# Substitutions in a minibinder against a DUF59 protein

The target was a DUF59 domain-containing protein from Chloroflexota.

Target sequence: MTEAITQDNVMQMISQIEHPEIARTLVQLGMIQEVKYNQEEKEAILTLAFPIANIPESVRNYIANDIYQALQTKGVGLKVYLSVMDDQTRAKFMAQSQAYWKL

Starting binder sequence: SAILAEFEVPKDGDGGPGDPEADRRALYALIRRIRRKHESRRLRELADAIARYIDGASEPLTAREQVRLWFRLPQILFAPENQ

All structures and binding outcomes described here were predicted by computer, and none was measured.

## Around target residues 50 to 69

Round 1 made the binder substitutions A26T+W70F, and predicted binding was weaker. In helix 3, F70 kept tryptophan's hydrophobic partners, target F50, P51, I52, I55, P56 and V59, but had no ring NH to hydrogen-bond to the target's N54 backbone. In helix 1, the larger T26 touched target N54 as well as P56. Either change could have been responsible, and neither was kept.

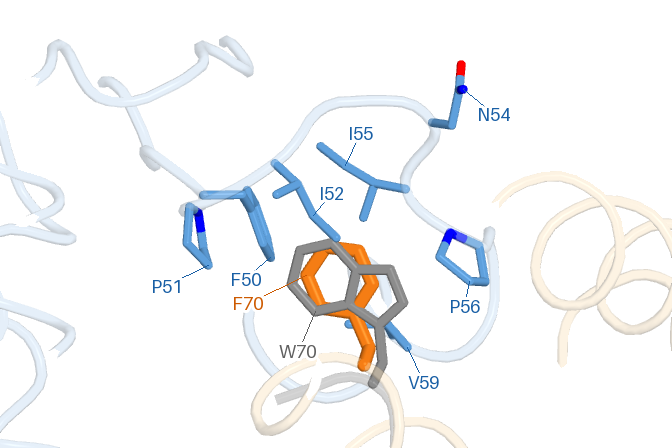
W70F, with the old side chain gray, the new one orange, and target F50, P51, I52, N54, I55, P56 and V59 blue. Here and below, any dashes link polar atoms that lie close in one sampled model; the discussion ignores those that don't recur across predictions.

With K11H+L30F in round 2, predicted binding was far weaker. Binder K11 had rested on target Y68 and made a backbone hydrogen bond to target Q69, while binder L30 lay against target I52. The variant could not be placed reliably on the target, leaving no new contacts to interpret.

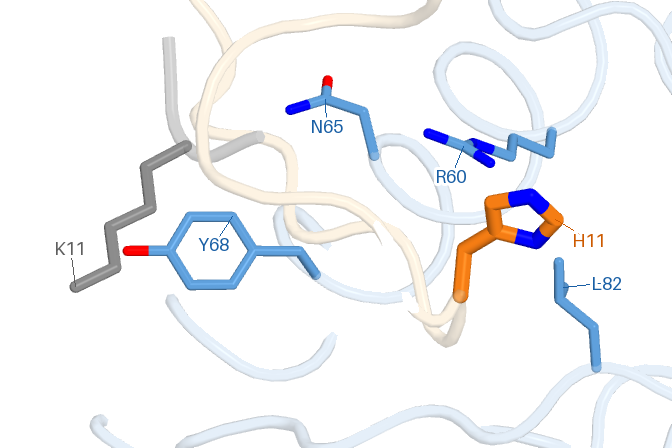
K11H, with the variant laid onto the earlier design's pose, near target R60, N65, Y68 and L82.

Round 3, A2K+D14N, left predicted binding about the same. Binder position 2 only grazed target residues 82 to 84 with either side chain. N14 gave up aspartate's packing on target Y62, suggesting that this contact mattered little. The starting design stayed in place.

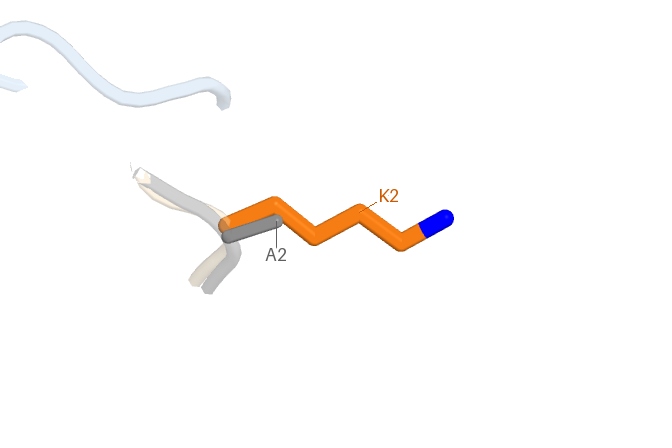
A2K, with no target residue near enough to draw.

Round 4 tried L30I, and predicted binding became stronger. Isoleucine kept the contact with target I52 and added target N54. It branches closer to the backbone than leucine, a shape that may fit this target loop better. Elsewhere, binder A63 gained contact with target Y62, and binder K11 lost its hydrogen bond. This became the best design so far.

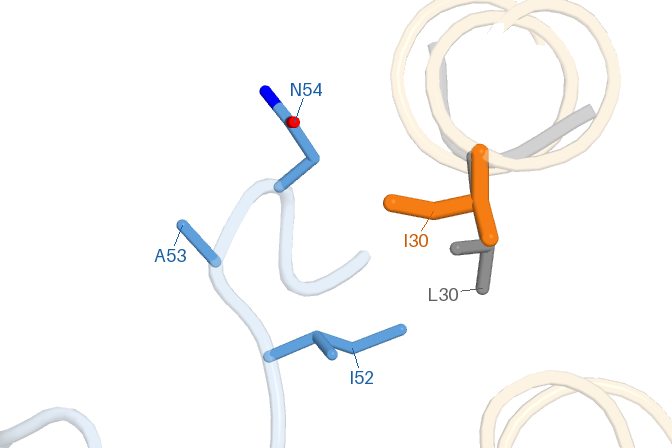
L30I beside target I52, A53 and N54.

L4I+W70F followed in round 5 and strengthened predicted binding. On the binder's strand, I4 preserved the backbone hydrogen bond to target L82 and packing on target L82 and V84, but left S83. F70 again kept its hydrophobic partners without bonding to target N54, which now hydrogen-bonded to binder R33. Binder E6 also gained a salt bridge to target K79. Both substitutions were carried forward, though neither could be credited alone. The result cast suspicion on A26T in round 1.

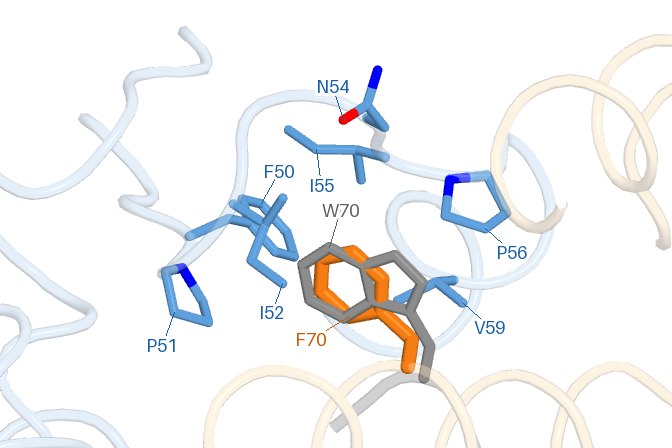
W70F among target F50, P51, I52, N54, I55, P56 and V59.

## The target's C-terminal helix and the binder's surface

After R72T+Q75R in round 6, predicted binding was level with the best design so far. Binder T72 still touched target W101. R75 exchanged glutamine's hydrogen bonds to target S97 and the M94 backbone for packing on target Q98, so those bonds appeared replaceable. The pair was not adopted.

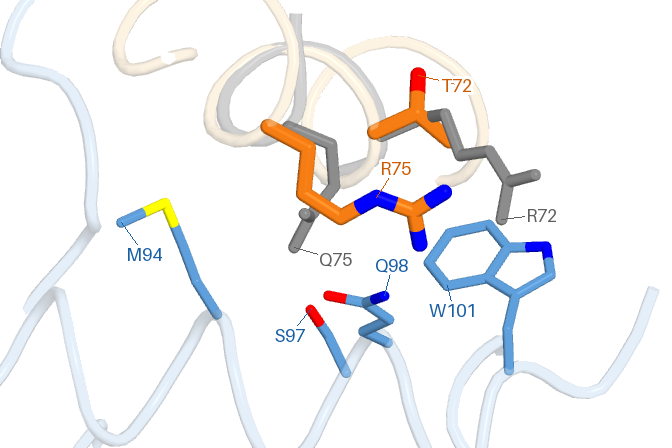
R72T+Q75R with target M94, S97, Q98 and W101.

R32D, in round 7, made little difference to predicted binding and was set aside. Neither side chain at this helix 1 position touched the target consistently, which probably explains why reversing its charge was tolerated.

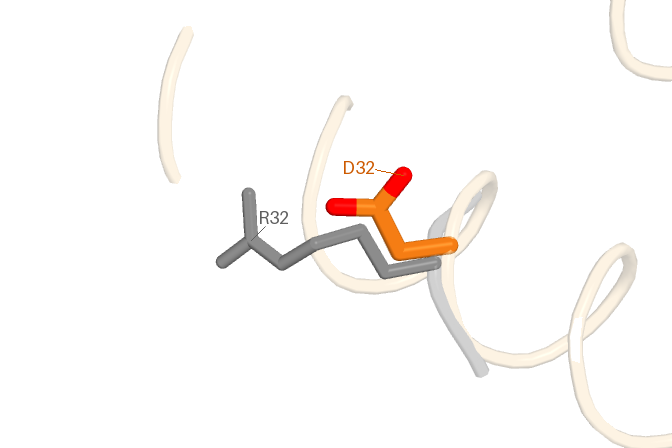
R32D, with no target residue within drawing distance.

## The binder's strand and adjoining loop

Round 8 introduced E6M+F78M, and predicted binding held steady. Binder M6 lay along target K79 and Y81 without glutamate's salt bridge. In helix 3, M78 kept phenylalanine's contact with target M94 but lost target R90. Neither lost interaction seemed essential, and the variant was not retained.

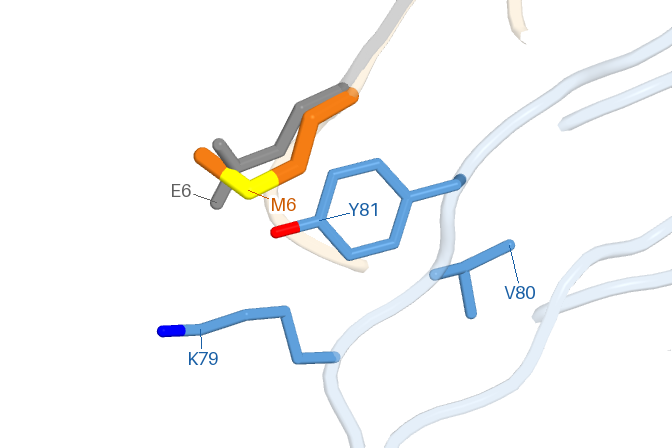
E6M against target K79, V80 and Y81.

For I3S+D14W in round 9, predicted binding was again similar. Binder S3 still touched target Y81. Where aspartate had hardly reached the target, W14 spread across target N61, A64, N65 and Y68. However, binder V9 and P10 lost some packing, so the large ring may have traded one set of contacts for another. Neither change was kept.

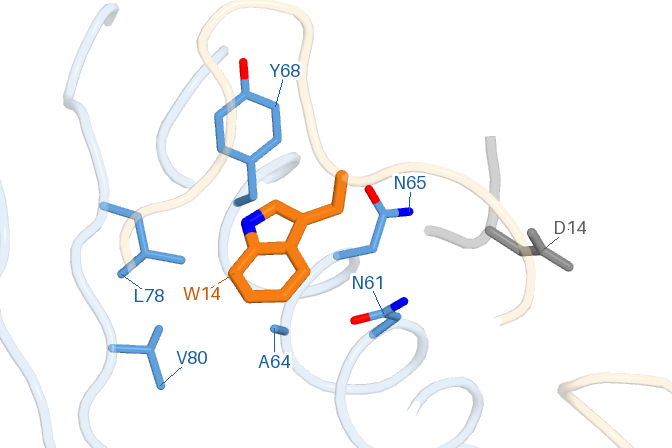
D14W, with the old binder laid onto the new pose, near target N61, A64, N65 and Y68.

Round 10 paired E6H+G15D, with no clear change in predicted binding. Like methionine, binder H6 packed on target K79 and Y81 without the salt bridge, further evidence that the charge was optional. Binder G15 had skimmed target N61 and N65, whereas D15 made no lasting contact. The round 5 design remained the best so far.

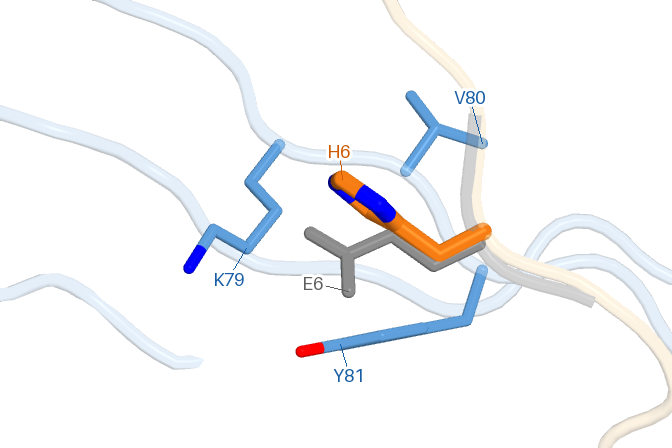
E6H alongside target K79, V80 and Y81.

## Helix 3 and the hydrophobic patch

Round 11 tested A29N+F70L, and predicted binding was much weaker. Leucine reached only target I55 and V59, losing the ring's contacts with target F50, P51, I52 and P56. Binder N29 also lost alanine's contact with target N54. Poorer coverage of the hydrophobic patch was a plausible cause, although the two effects were not separated. The pair was discarded.

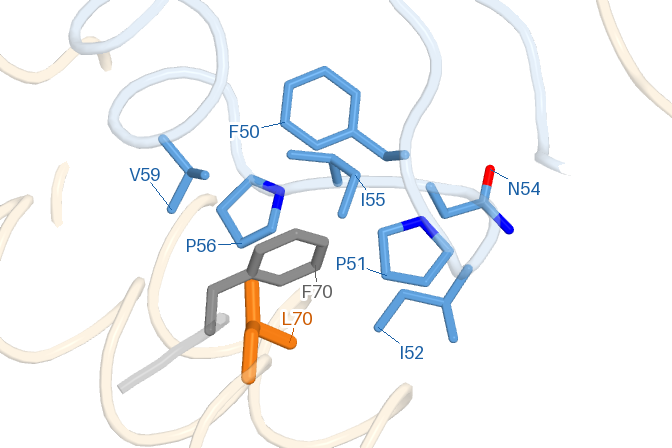
F70L with target F50, P51, I52, N54, I55, P56 and V59.

In round 12, V67I+R68H gave roughly unchanged predicted binding. Binder I67 added target P20 and E21 to valine's partners, target V59 and Y62. H68 replaced arginine's salt bridge to target E21 with a hydrogen bond and touched target W101. The extra packing brought no evident net benefit, and the pair was not kept.

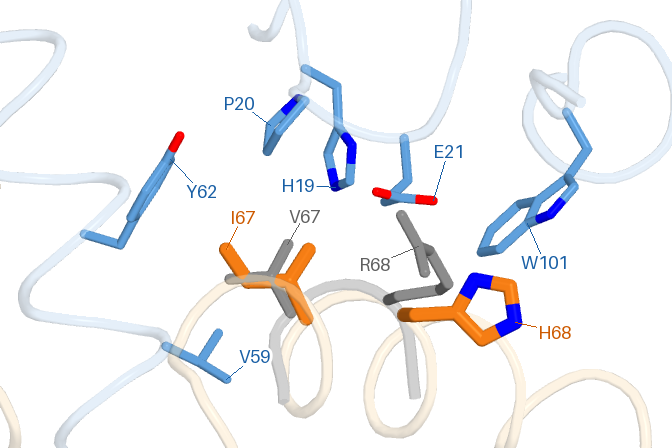
V67I+R68H near target H19, P20, E21, V59, Y62 and W101.

I4L+F70Y, in round 13, also left predicted binding about where it was. Restoring binder L4 recovered contact with target S83. Y70 kept most of phenylalanine's packing, losing target I55 but hydrogen-bonding to the target's I52 backbone. Though not adopted, the variant suggested that several aromatic rings could serve at position 70.

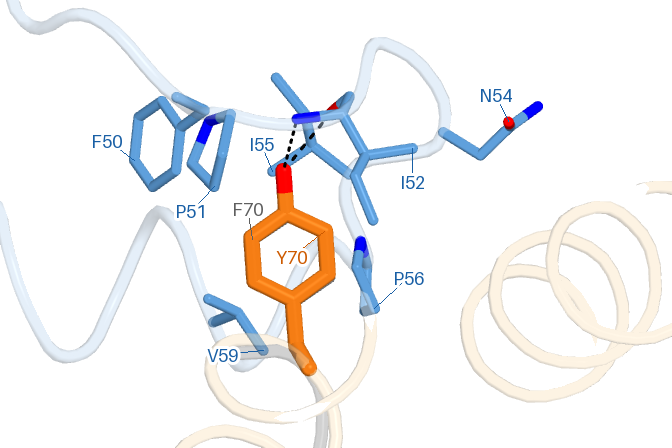
F70Y amid target F50, P51, I52, N54, I55, P56 and V59.

Round 14 brought K11F+F71L and far weaker predicted binding. Binder F71 had nestled among target H19, M31, F50, P51, V59, I63, F93 and W101, and binder K11 had lain on target Y68. No dependable binding arrangement emerged, and the variant was dropped. Leucine may have underfilled the pocket, but both variants that replaced K11 had this problem, so position 11 could also have been responsible.

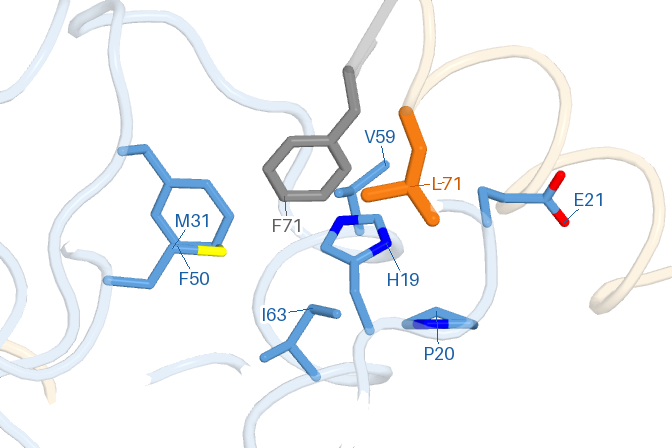
F71L with target H19, P20, E21, M31, F50, V59 and I63.

## Helix 1 and target residues 54 to 58

With D14N+D23M in round 15, predicted binding weakened sharply. Binder D23 had packed on target P56 and hydrogen-bonded to the target's E57 and S58 backbone and S58 side chain. M23 made no stable contact. Aspartate suits the exposed NH groups at the start of a helix, which methionine cannot cap in the same way. Since D14N changed only glancing contacts and had been tolerated in round 3, D23M was the likelier cause. Both were rejected.

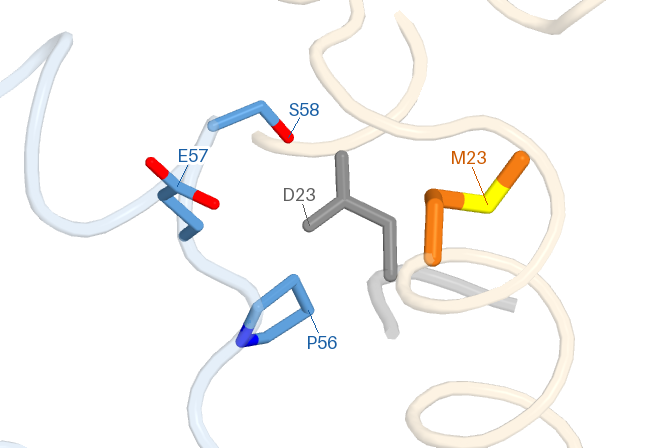
D23M beside target P56, E57 and S58.

Round 16 combined A26L+Q75L, giving much weaker predicted binding, and was not carried forward. Binder L26 reached beyond target P56 to N54 and I55, while binder G18 lost its hydrogen bond to target S58 and binder A29 left target N54. L75 packed on target M94, Q98 and W101 without glutamine's hydrogen bonds. Those bonds had been dispensable in round 6, and both enlargements of A26 accompanied setbacks, suggesting crowding at position 26. A penalty for nonpolar L75 remained possible.

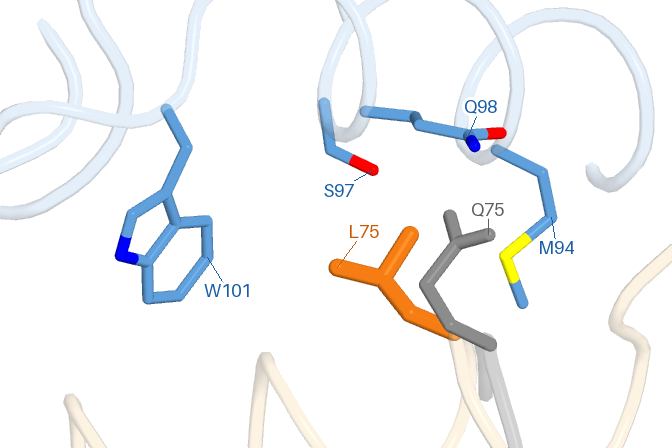
Q75L near target M94, S97, Q98 and W101.

## The binder's N-terminal segment and helix 3

F7M+P74A, in round 17, produced stronger predicted binding. Binder M7 kept phenylalanine's contacts with target R60, A64, V80 and L82, including the backbone hydrogen bond to V80. A74 only brushed target P51, I52 and M94, where proline had packed. Nearby, binder Q66 gained contact with target S58, and binder V67 with target P20. Flexible methionine may have fitted more easily, or removing proline may have relaxed helix 3, but the contacts did not settle this. The variant became the best design so far.

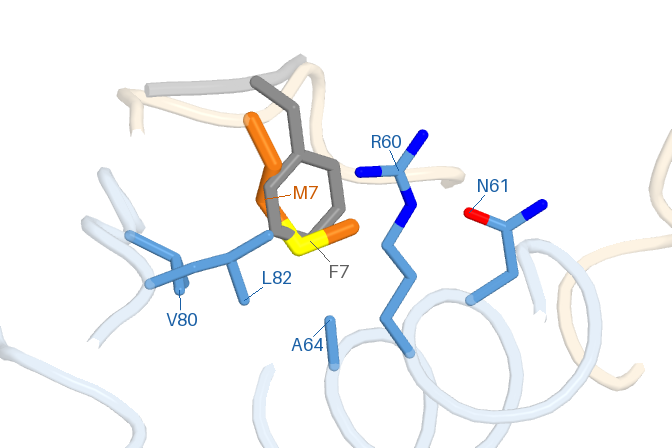
F7M among target R60, N61, A64, V80 and L82.

Round 18 made S1W+L77V, and predicted binding came out weaker. Binder W1 replaced serine's hydrogen bond to target Q33 with packing, perhaps a poor trade beside a polar residue. Binder V77 met target I52 more closely than leucine had, but binder F78 lost contact with that same residue. Neither change was isolated or kept.

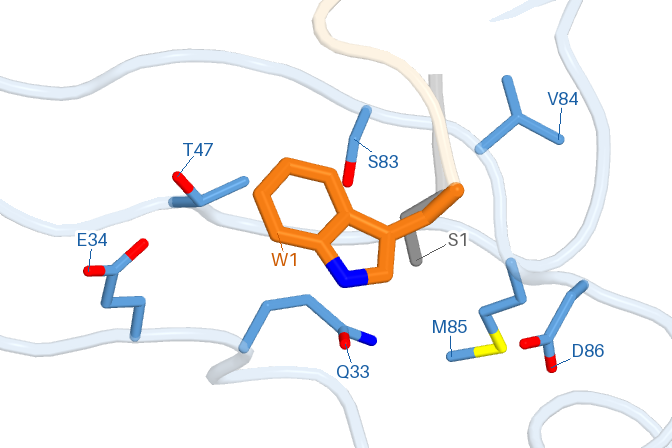
S1W near target Q33, E34, T47 and S83 to D86.

## The whole interface

The best design overall came from round 17 and carried L4I+F7M+L30I+W70F+P74A. Its modelled interface was confident, and its predicted binding was far stronger than the starting design's.

Final binder sequence: SAIIAEMEVPKDGDGGPGDPEADRRALYAIIRRIRRKHESRRLRELADAIARYIDGASEPLTAREQVRLFFRLAQILFAPENQ

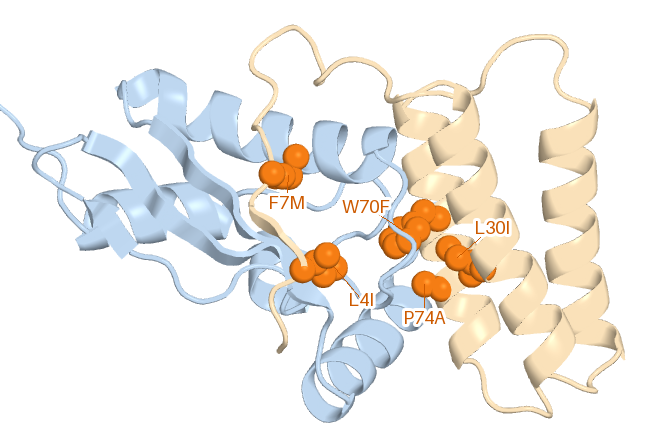
The final complex, with the target pale blue, the binder pale orange, and side chains that differ from the start as orange spheres.

The predictions favored aromatic side chains at binder positions 70 and 71, covering the hydrophobic surface around target F50. In helix 1, they favored aspartate at 23 to cap the target helix, a small residue at 26 against target P56, and isoleucine at 30 beside target I52 and N54, the only gain traced to a single substitution. The favored binder also paired its backbone with the target strand at V80 to V84, supported by hydrophobic residues at binder positions 4 and 7, and had alanine in place of proline at 74.

Binder positions 6, 14 and 32 tolerated varied chemistry, and extra contacts alone did not ensure stronger predicted binding. With the caution that each came from a paired change, the predictions argued against leucine at 70 or 71, bulk at 26, phenylalanine at 30, and replacing binder D23 or K11.